The target is the archaeal protein HRbin02_00504: MISEEVGVGLVRLARSAIMKDLGLEKELHLESSLRSPAIRRGVFVTLYQHEKKELRGCMGLPLPRSNIVDDTITAARLAAFYDPRFPPLTPSEADRVVVELTLLTEPEEIISEPRSSLPEQIRIGLDGLIIEADEGAGILLPQVPVEYGWDAEEFLMHLCLKAGLRPTDWLRRDVKIYRFNADIFAEESPRGIVKRIMLKTPRT

The starting binder is a nanobody, numbered sequentially along its chain: EVKLVESGGGLVQPGGSLRLSCAASGSIFSLGLIGWYRQTPGKQRDLVADILVGGDINYGDSVKGRFTISRDNTKNTVYLQMNSLKPEDTAVYYCYGPVGPFQFYWGQGTQVTVSS

This is the structural model for those sequences.
């Protein structure tokens, strides 16, 4: 699990990279706690319009690319300027967006007997999934089934499709399924307090 | 529909060269990052190289100085030039890129075999 200090520092780093590229800050601000991190995680940066609570950009690195400091900077730049669904972020938008960071944990294989019970090991709002088969591999992040309203079986079906498999191929004993979690940190308001986020919290 | 298609794999002798290609649909090619992983049977995937649309490039440690990644925007294609190939480079090479919020796409892979 990523510590509060590291997660908060990485969100502030992502913000700093964006602000520097917008010309609103001269230099990156790298907190001392981040100078030699031994963290190898995939990282995503998500930007939301604060008042409208709408997506403004979301891009990232599914697997560790370099080190977490460089990868966070890269993910922030991708989300702000290279998400093809949106125009590049402008300086006037800087105080109207919040920065969210998603750090992927190491995957662990899930195994069930019978295989049809695998959905019981999948926690919607907590788990992301990876599938590996001879035919292909695929990954879906924890936010995806929450956003689309999928249950665990639907999540597995769509994971199969991402790997080029039939929707039921997760039942095959020669297919490996892994779960991972995410550590999520976000600004509560533009340039404001950074907190850890729980996808299932509050319970409703 | 998002589509990545790898090509250019094959059998080559140690010290030889190959060039891999990853053809992307127009919508994927506007993504900010496209790259390559490789996998040998029974082992985890290794980063080989990736490239941002802005030109920033990253290489895995085992391939630095030997492999070169590049983009050709007129052909919607990313290339991996592999020089000074070694037997440990033998793997299936996969092209990858992000394709939406919190989603990724992988190609089918292309086999590279380096043996005498």
């Amino acid at each position: 699990m990523i510590s509060e200090e590291v997660g908060v520092g990485l969100v502030r780093l992502a913000r700093s990279a964006i602000m520097k590229d917008l010309g609103l800050e001269k230099e990156l601000h790298l907190e001392s706690s981040l100078r030699s991190p031994a963290i190898r995680r995939g990282v995503f940066v998500t930007l939301y319009q604060h008042e409208k609570k709408e997506l403004r950009g979301c891009m990232g690195l599914p697997l560790p690319r370099s080190n977490i400091v460089d990868d966070t900077i890269t993910a922030a730049r991708l989300a702000a300027f290279y998400d093809p669904r949106f125009p590049p972020l402008t300086p006037s938008e800087a105080d109207r967006v919040v920065v969210e960071l998603t750090l992927l944990t190491e995957p662990e294989e899930i195994i069930s007997e019978p295989r049809s019970s695998l959905p019981e090991q999948i926690r919607i709002g907590l788990d992301g999934l990876i599938i590996e088969a001879d035919e292909g591999a695929g990954i879906l992040l924890p936010q995806v089934p929450v956003e689309y309203g999928w249950d665990a079986e639907e999540f597995l079906m769509h994971l199969c499709l991402k790997a080029g498999l039939r929707p039921t191929d997760w039942l095959r004993r020669d297919v490996k399924i892994y779960r991972f979690n995410a550590d999520i940190f976000a600004e509560e308001s533009p340039r404001g307090i950074v907190k850890r986020i729980m996808l299932k919290t509050p319970r409703t | 529909e998002v589509k990545l298609v790898e090509s250019g794999g094959g059998l080559v002798q140690p010290g030889g060269s190959l060039r891999l290609s990853c053809a992307a649909s127009g919508s994927i090619f506007s993504l900010g990052l496209i790259g390559w992983y490789r996998q040998t049977p029974g082992k985890q995937r290794d980063l080989v190289a990736d490239i941002l649309v802005g030109g920033d490039i990253n290489y895995g440690d085992s391939v630095k100085g030997r492999f070169t990644i590049s983009r050709d925007n007129t052909k919607n294609t990313v290339y991996l030039q592999m020089n000074s190939l070694k037997p440990e480079d033998t793997a299936v090479y996969y092209c990858y890129g992000p394709v939406g919020p919190f989603q990724f796409y992988w190609g089918q892979g292309t086999q590279v075999t380096v043996s005498s």

All structures and outcomes here are model predictions, untested by experiment.

Problem 1. What happens to binding when the starting nanobody, our template, carries L31→F and G32→T in CDR1 and D50→P in CDR2?

Solution. Predicted binding deteriorates, and no reliable pose emerges. In the template, L31 has no lasting contact and G32 only grazes target L78 and Y82, but D50 forms a salt bridge with target R65. Proline cannot supply that charge, a plausible cause, though the trial does not isolate it.

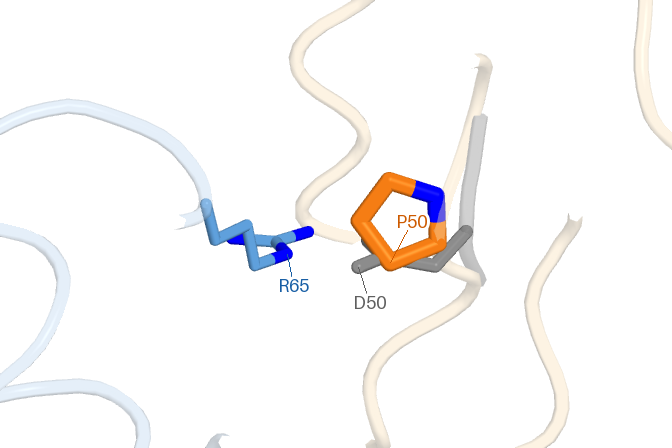
D50→P near target R65, overlaid on the template's pose, with the old side chain gray, the new one orange and target residues blue. Dashes in these pictures mark polar contacts in a single prediction; the description keeps to bonds found in a majority of the models.

Problem 2. Good or bad for binding: V53→I in CDR2 with Q103→R in CDR3?

Solution. Bad, the model predicts. V53 rests against target Y82, and Q103 brushes target K162. Both replacements are larger, but the variant cannot be placed reliably, so contacts offer no explanation.

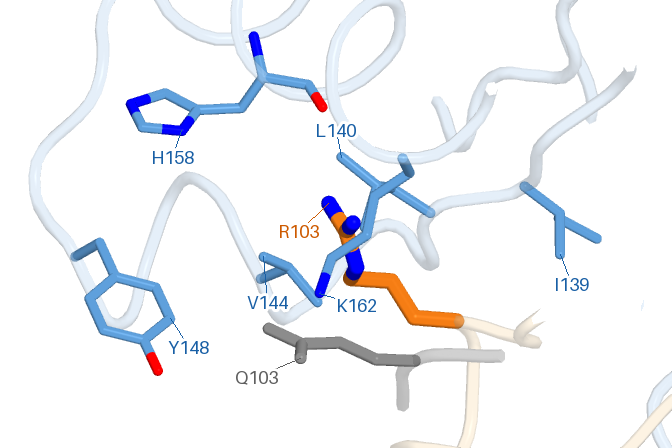
Q103→R overlaid on the template's pose, near target I139, L140, Y148 and K162.

Problem 3. Do D56→W and I57→Q in CDR2 make the binder stick better?

Solution. No, predicted binding is worse. Neither original residue holds a steady contact, yet the variant's pose is uncertain. The contacts leave this loss unexplained.

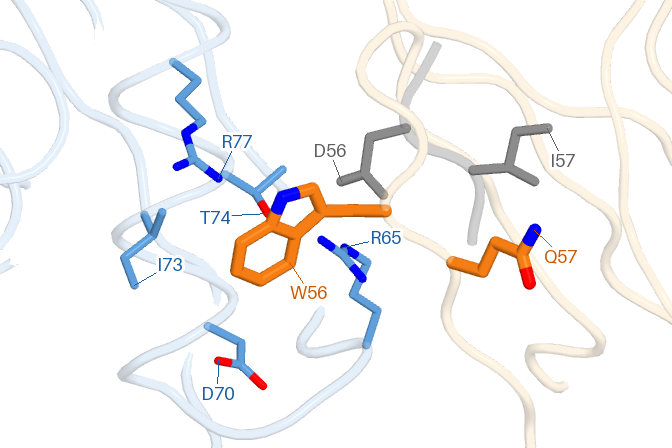
D56→W and I57→Q with target R65, D70, T74 and R77.

Problem 4. Would N58→G in CDR2, with P98→Q and F102→D in CDR3, make the binder better?

Solution. Yes, by a large predicted margin, and this becomes the template. The pose shifts. P98 lay against target M59, whereas Q98 hydrogen-bonds to the backbone of target G60 and contacts P62. F102 lay against target C58, whereas D102 forms a salt bridge with target K162 and a backbone hydrogen bond with I139. Binder F104 also gains a backbone bond, to target A137, while glycine at 58 loosens contact with target R65. Pairing CDR3 with the target's strand edges probably helps, but no single mutation can take the credit.

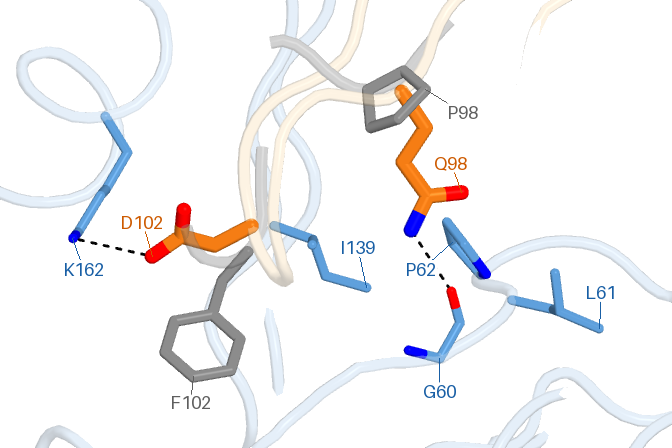
F102→D and P98→Q with target G60, P62, I139 and K162.

Problem 5. Do Y96→N and D102→L in CDR3 strengthen binding?

Solution. No, predicted binding is much weaker, with no dependable pose. Leucine cannot keep D102's salt bridge to target K162. Y96 only skims target P62, but its ring may support the base of the loop.

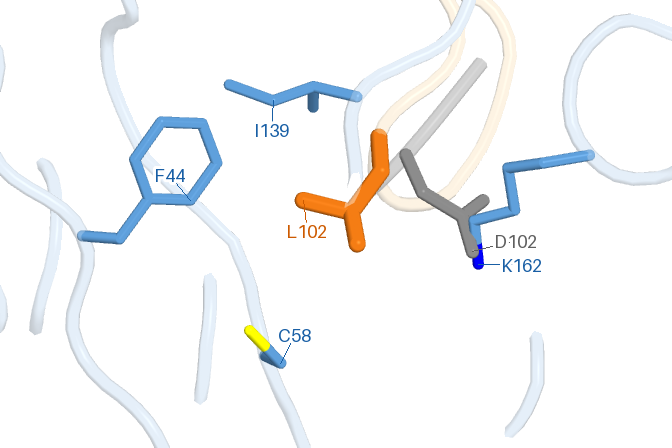
D102→L with target F44, C58, I139 and K162.

Problem 6. How do Y96→K, D102→G and F104→Q in CDR3 alter recognition of the target?

Solution. Predicted recognition worsens sharply, and the pose is unresolved. The mutations remove the Y96 ring, the charge paired with target K162, and the F104 ring covering target A137, G138 and I139. Any of these losses could matter.

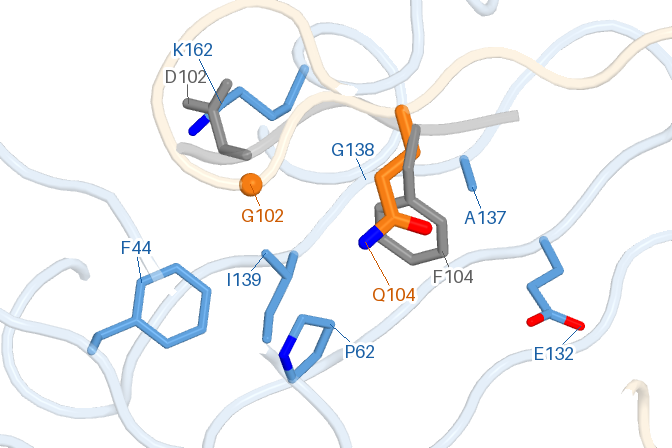
F104→Q and D102→G with target A137, G138, I139 and K162.

Problem 7. What happens with D56→S in CDR2 and G100→N and D102→T in CDR3?

Solution. Binding is expected to deteriorate. T102 keeps the backbone bond to target I139 and touches L140 and K162, but the salt bridge is gone. S56 loses a faint contact with target R65, and N100 grazes target M59 as glycine did. The missing charge may contribute, as may reduced loop flexibility.

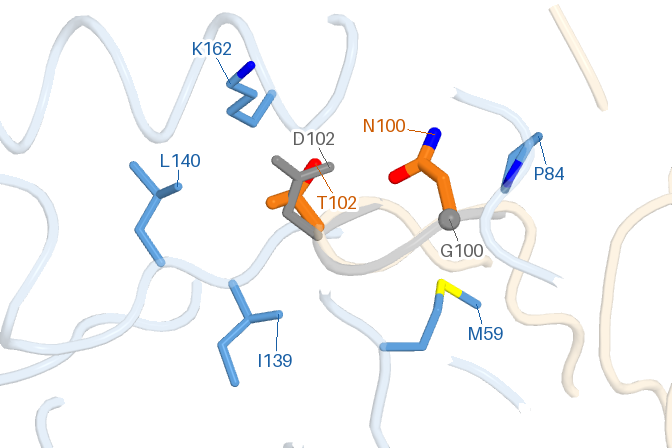
D102→T and G100→N with target M59, I139, L140 and K162.

Problem 8. Good or bad for binding: Y96→I with G100→S in CDR3?

Solution. Very bad, by prediction. I96 still skims target P62 and S100 leaves target M59, small changes in themselves. However, the pose moves: binder Q98 and D102 lose their bonds to the backbone of target G60 and I139, and a new salt bridge from binder D56 to target R65 does not compensate. One or both original residues may shape CDR3.

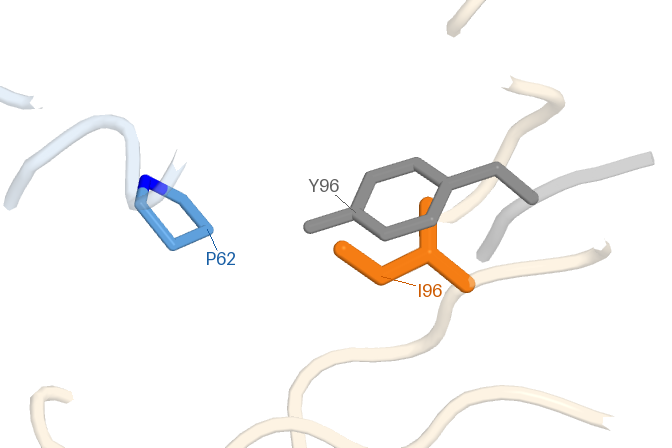
Y96→I beside target P62.

Problem 9. Do D50→E and G58→W in CDR2, with Q103→Y in CDR3, make the binder stick better?

Solution. No, predicted binding is far worse, and no credible pose is found. D50 and G58 both border target R65, so a longer acid and a bulky ring could crowd it. Q103 had only light contact with target A137 and K162, and tyrosine's effect there is unknown.

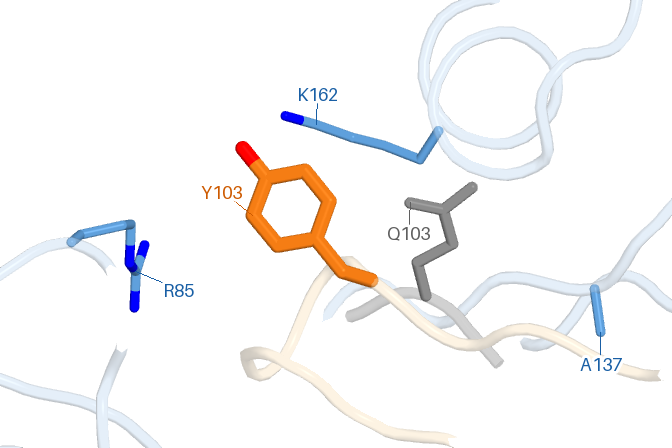
Q103→Y with target R85, A137 and K162.

Problem 10. Would L52→A in CDR2, with D102→Y and Y105→L in CDR3, make the binder better?

Solution. Probably not; predicted binding looks about the same, and the template stays. Y102 gives up the salt bridge but keeps the backbone bond to target I139 and spreads over F44, C58 and K162. The smaller A52 and L105 loosen contact with target R65 and T74, and with G136, respectively. Added aromatic packing may offset these losses, so the charge at 102 appears dispensable in some settings.

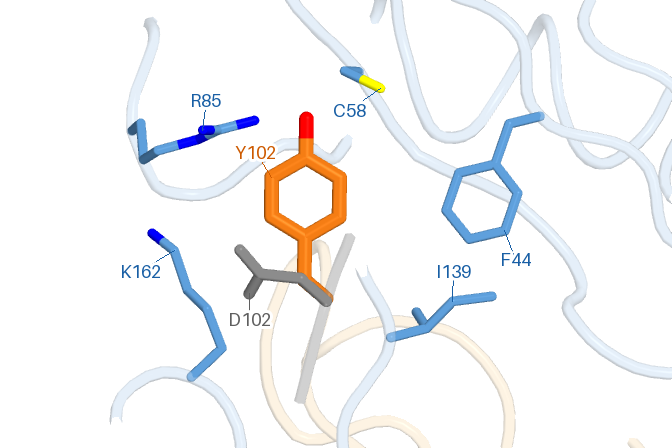
D102→Y with target F44, C58, I139 and K162.

Problem 11. Do L33→D in CDR1, L52→Q in CDR2 and D102→F in CDR3 strengthen binding?

Solution. No, modelled binding gets weaker. F102 keeps the backbone bond to target I139, but has neither the salt bridge nor tyrosine's contacts with F44 and C58. Q52 retains target R65 but loses T74. Position 33 trades a light touch on target L61 for one on L78, where aspartate's charge probably suits the nonpolar surface poorly.

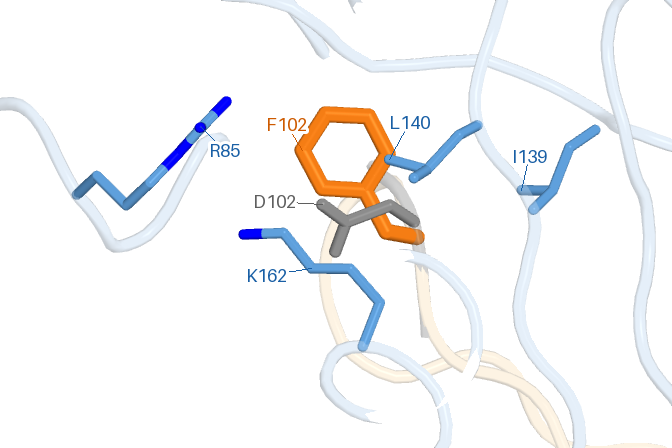
D102→F with target R85, I139, L140 and K162.

Problem 12. How do V53→I in CDR2 and G100→D in CDR3 alter recognition?

Solution. Predicted recognition worsens. I53 meets target Y82 as valine did. D100 loses the slight contact with target M59, and binder D102 no longer packs against target I139. Every trial replacing G100 has fared worse, suggesting that the loop prefers glycine, although V53→I has also accompanied an earlier loss.

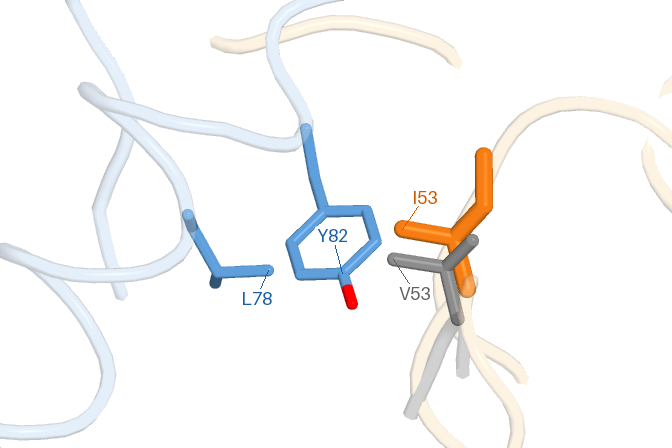
V53→I with target L78 and Y82.

Problem 13. What happens with G58→N in CDR2 and F104→W and Y105→N in CDR3?

Solution. Predicted binding deteriorates greatly, and the pose shifts. The restored N58 hydrogen-bonds to the backbone of target R65. But W104 lies against target F44, P62 and I139 without phenylalanine's backbone bond to A137, and N105 gives up target G136. Disturbing this strand pairing may outweigh the gain.

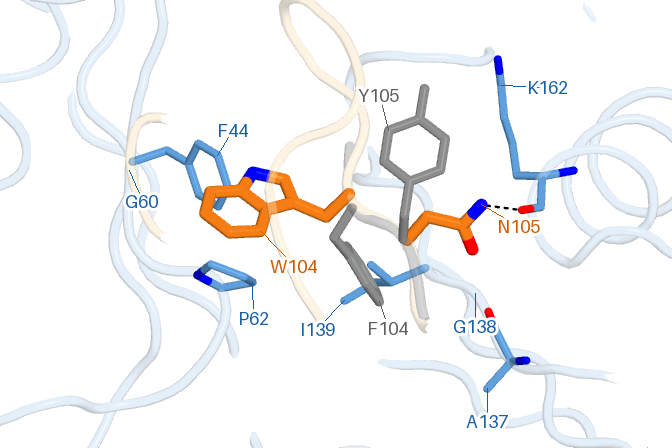
F104→W and Y105→N with target F44, P62, A137 and I139.

Problem 14. Good or bad for binding: G32→V in CDR1, D56→E in CDR2 and Q103→R in CDR3?

Solution. Good, the model predicts, and this becomes the template. Where glycine had no steady contact, V32 nestles against nonpolar target M59 and L78. R103 replaces glutamine's light touch with hydrogen bonds to the backbone of target L161 and K162, plus contact with A163. E56 grazes target R65 as aspartate did, and binder P101 loses target C58 and R85. The new contacts plausibly explain the gain. Q103→R accompanied a loss in trial 2, so its value may depend on the pose or on the other mutations.

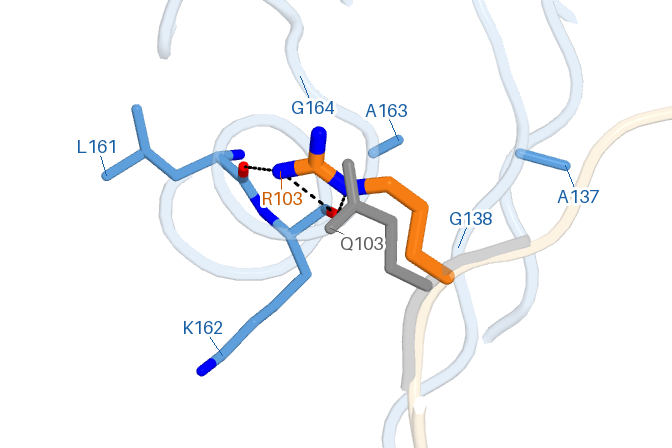
Q103→R with target L161, K162, A163 and G164.

Problem 15. Do F29→S and L33→I in CDR1 make the binder stick better?

Solution. Yes, predicted binding improves, and both are kept. Position 29 has no steady contact either way. I33 lightly touches target L61 and L78, where leucine touched L61 and R65. Binder P101 regains target C58, while L52 loses target T74 and Q98 loses P62. These small shifts do not clearly explain the gain.

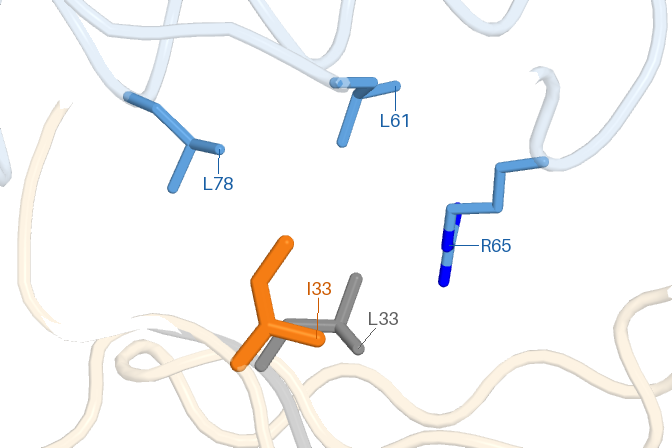
L33→I with target L61, R65 and L78.

The best design combines the mutations of trials 4, 14 and 15, and is confidently modelled with far better predicted binding than the start: EVKLVESGGGLVQPGGSLRLSCAASGSISSLVIIGWYRQTPGKQRDLVADILVGGEIGYGDSVKGRFTISRDNTKNTVYLQMNSLKPEDTAVYYCYGQVGPDRFYWGQGTQVTVSS

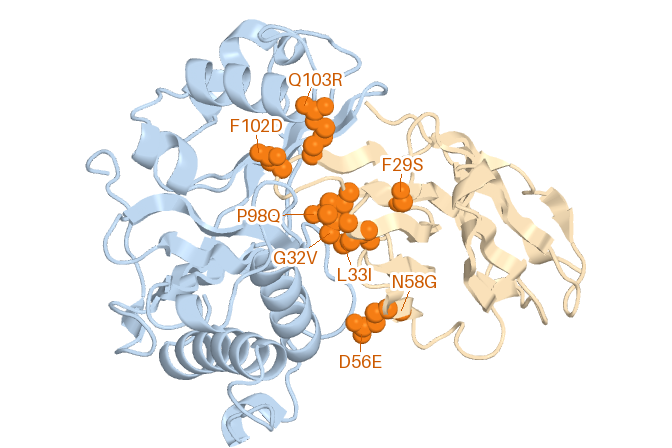
The final complex, with the target pale blue, the binder pale orange and side chains that differ from the start as orange spheres.

The predictions favor a CDR3 that hydrogen-bonds to the target's backbone: Q98 to G60, D102 to I139, R103 to K162 and F104 to A137. Binder 102 suits aspartate, which pairs with target K162, though tyrosine is tolerated in one combination. Binder 104 suits phenylalanine over target P62 and A137 to I139.

Around this core, the predictions favor compact nonpolar residues: binder V32 against target M59 and L78, V53 against Y82, and P101 against C58, M59 and R85. Acids suit the target's arginines, with binder D50 pairing with R65 and, in the final model, E56 with R77. Framework Y37 and W106 cover target L63.

The predictions discourage replacing binder D50, Y96, G100 or F104, enlarging G58, or putting a charge at 33, although each of these was tried only alongside other mutations.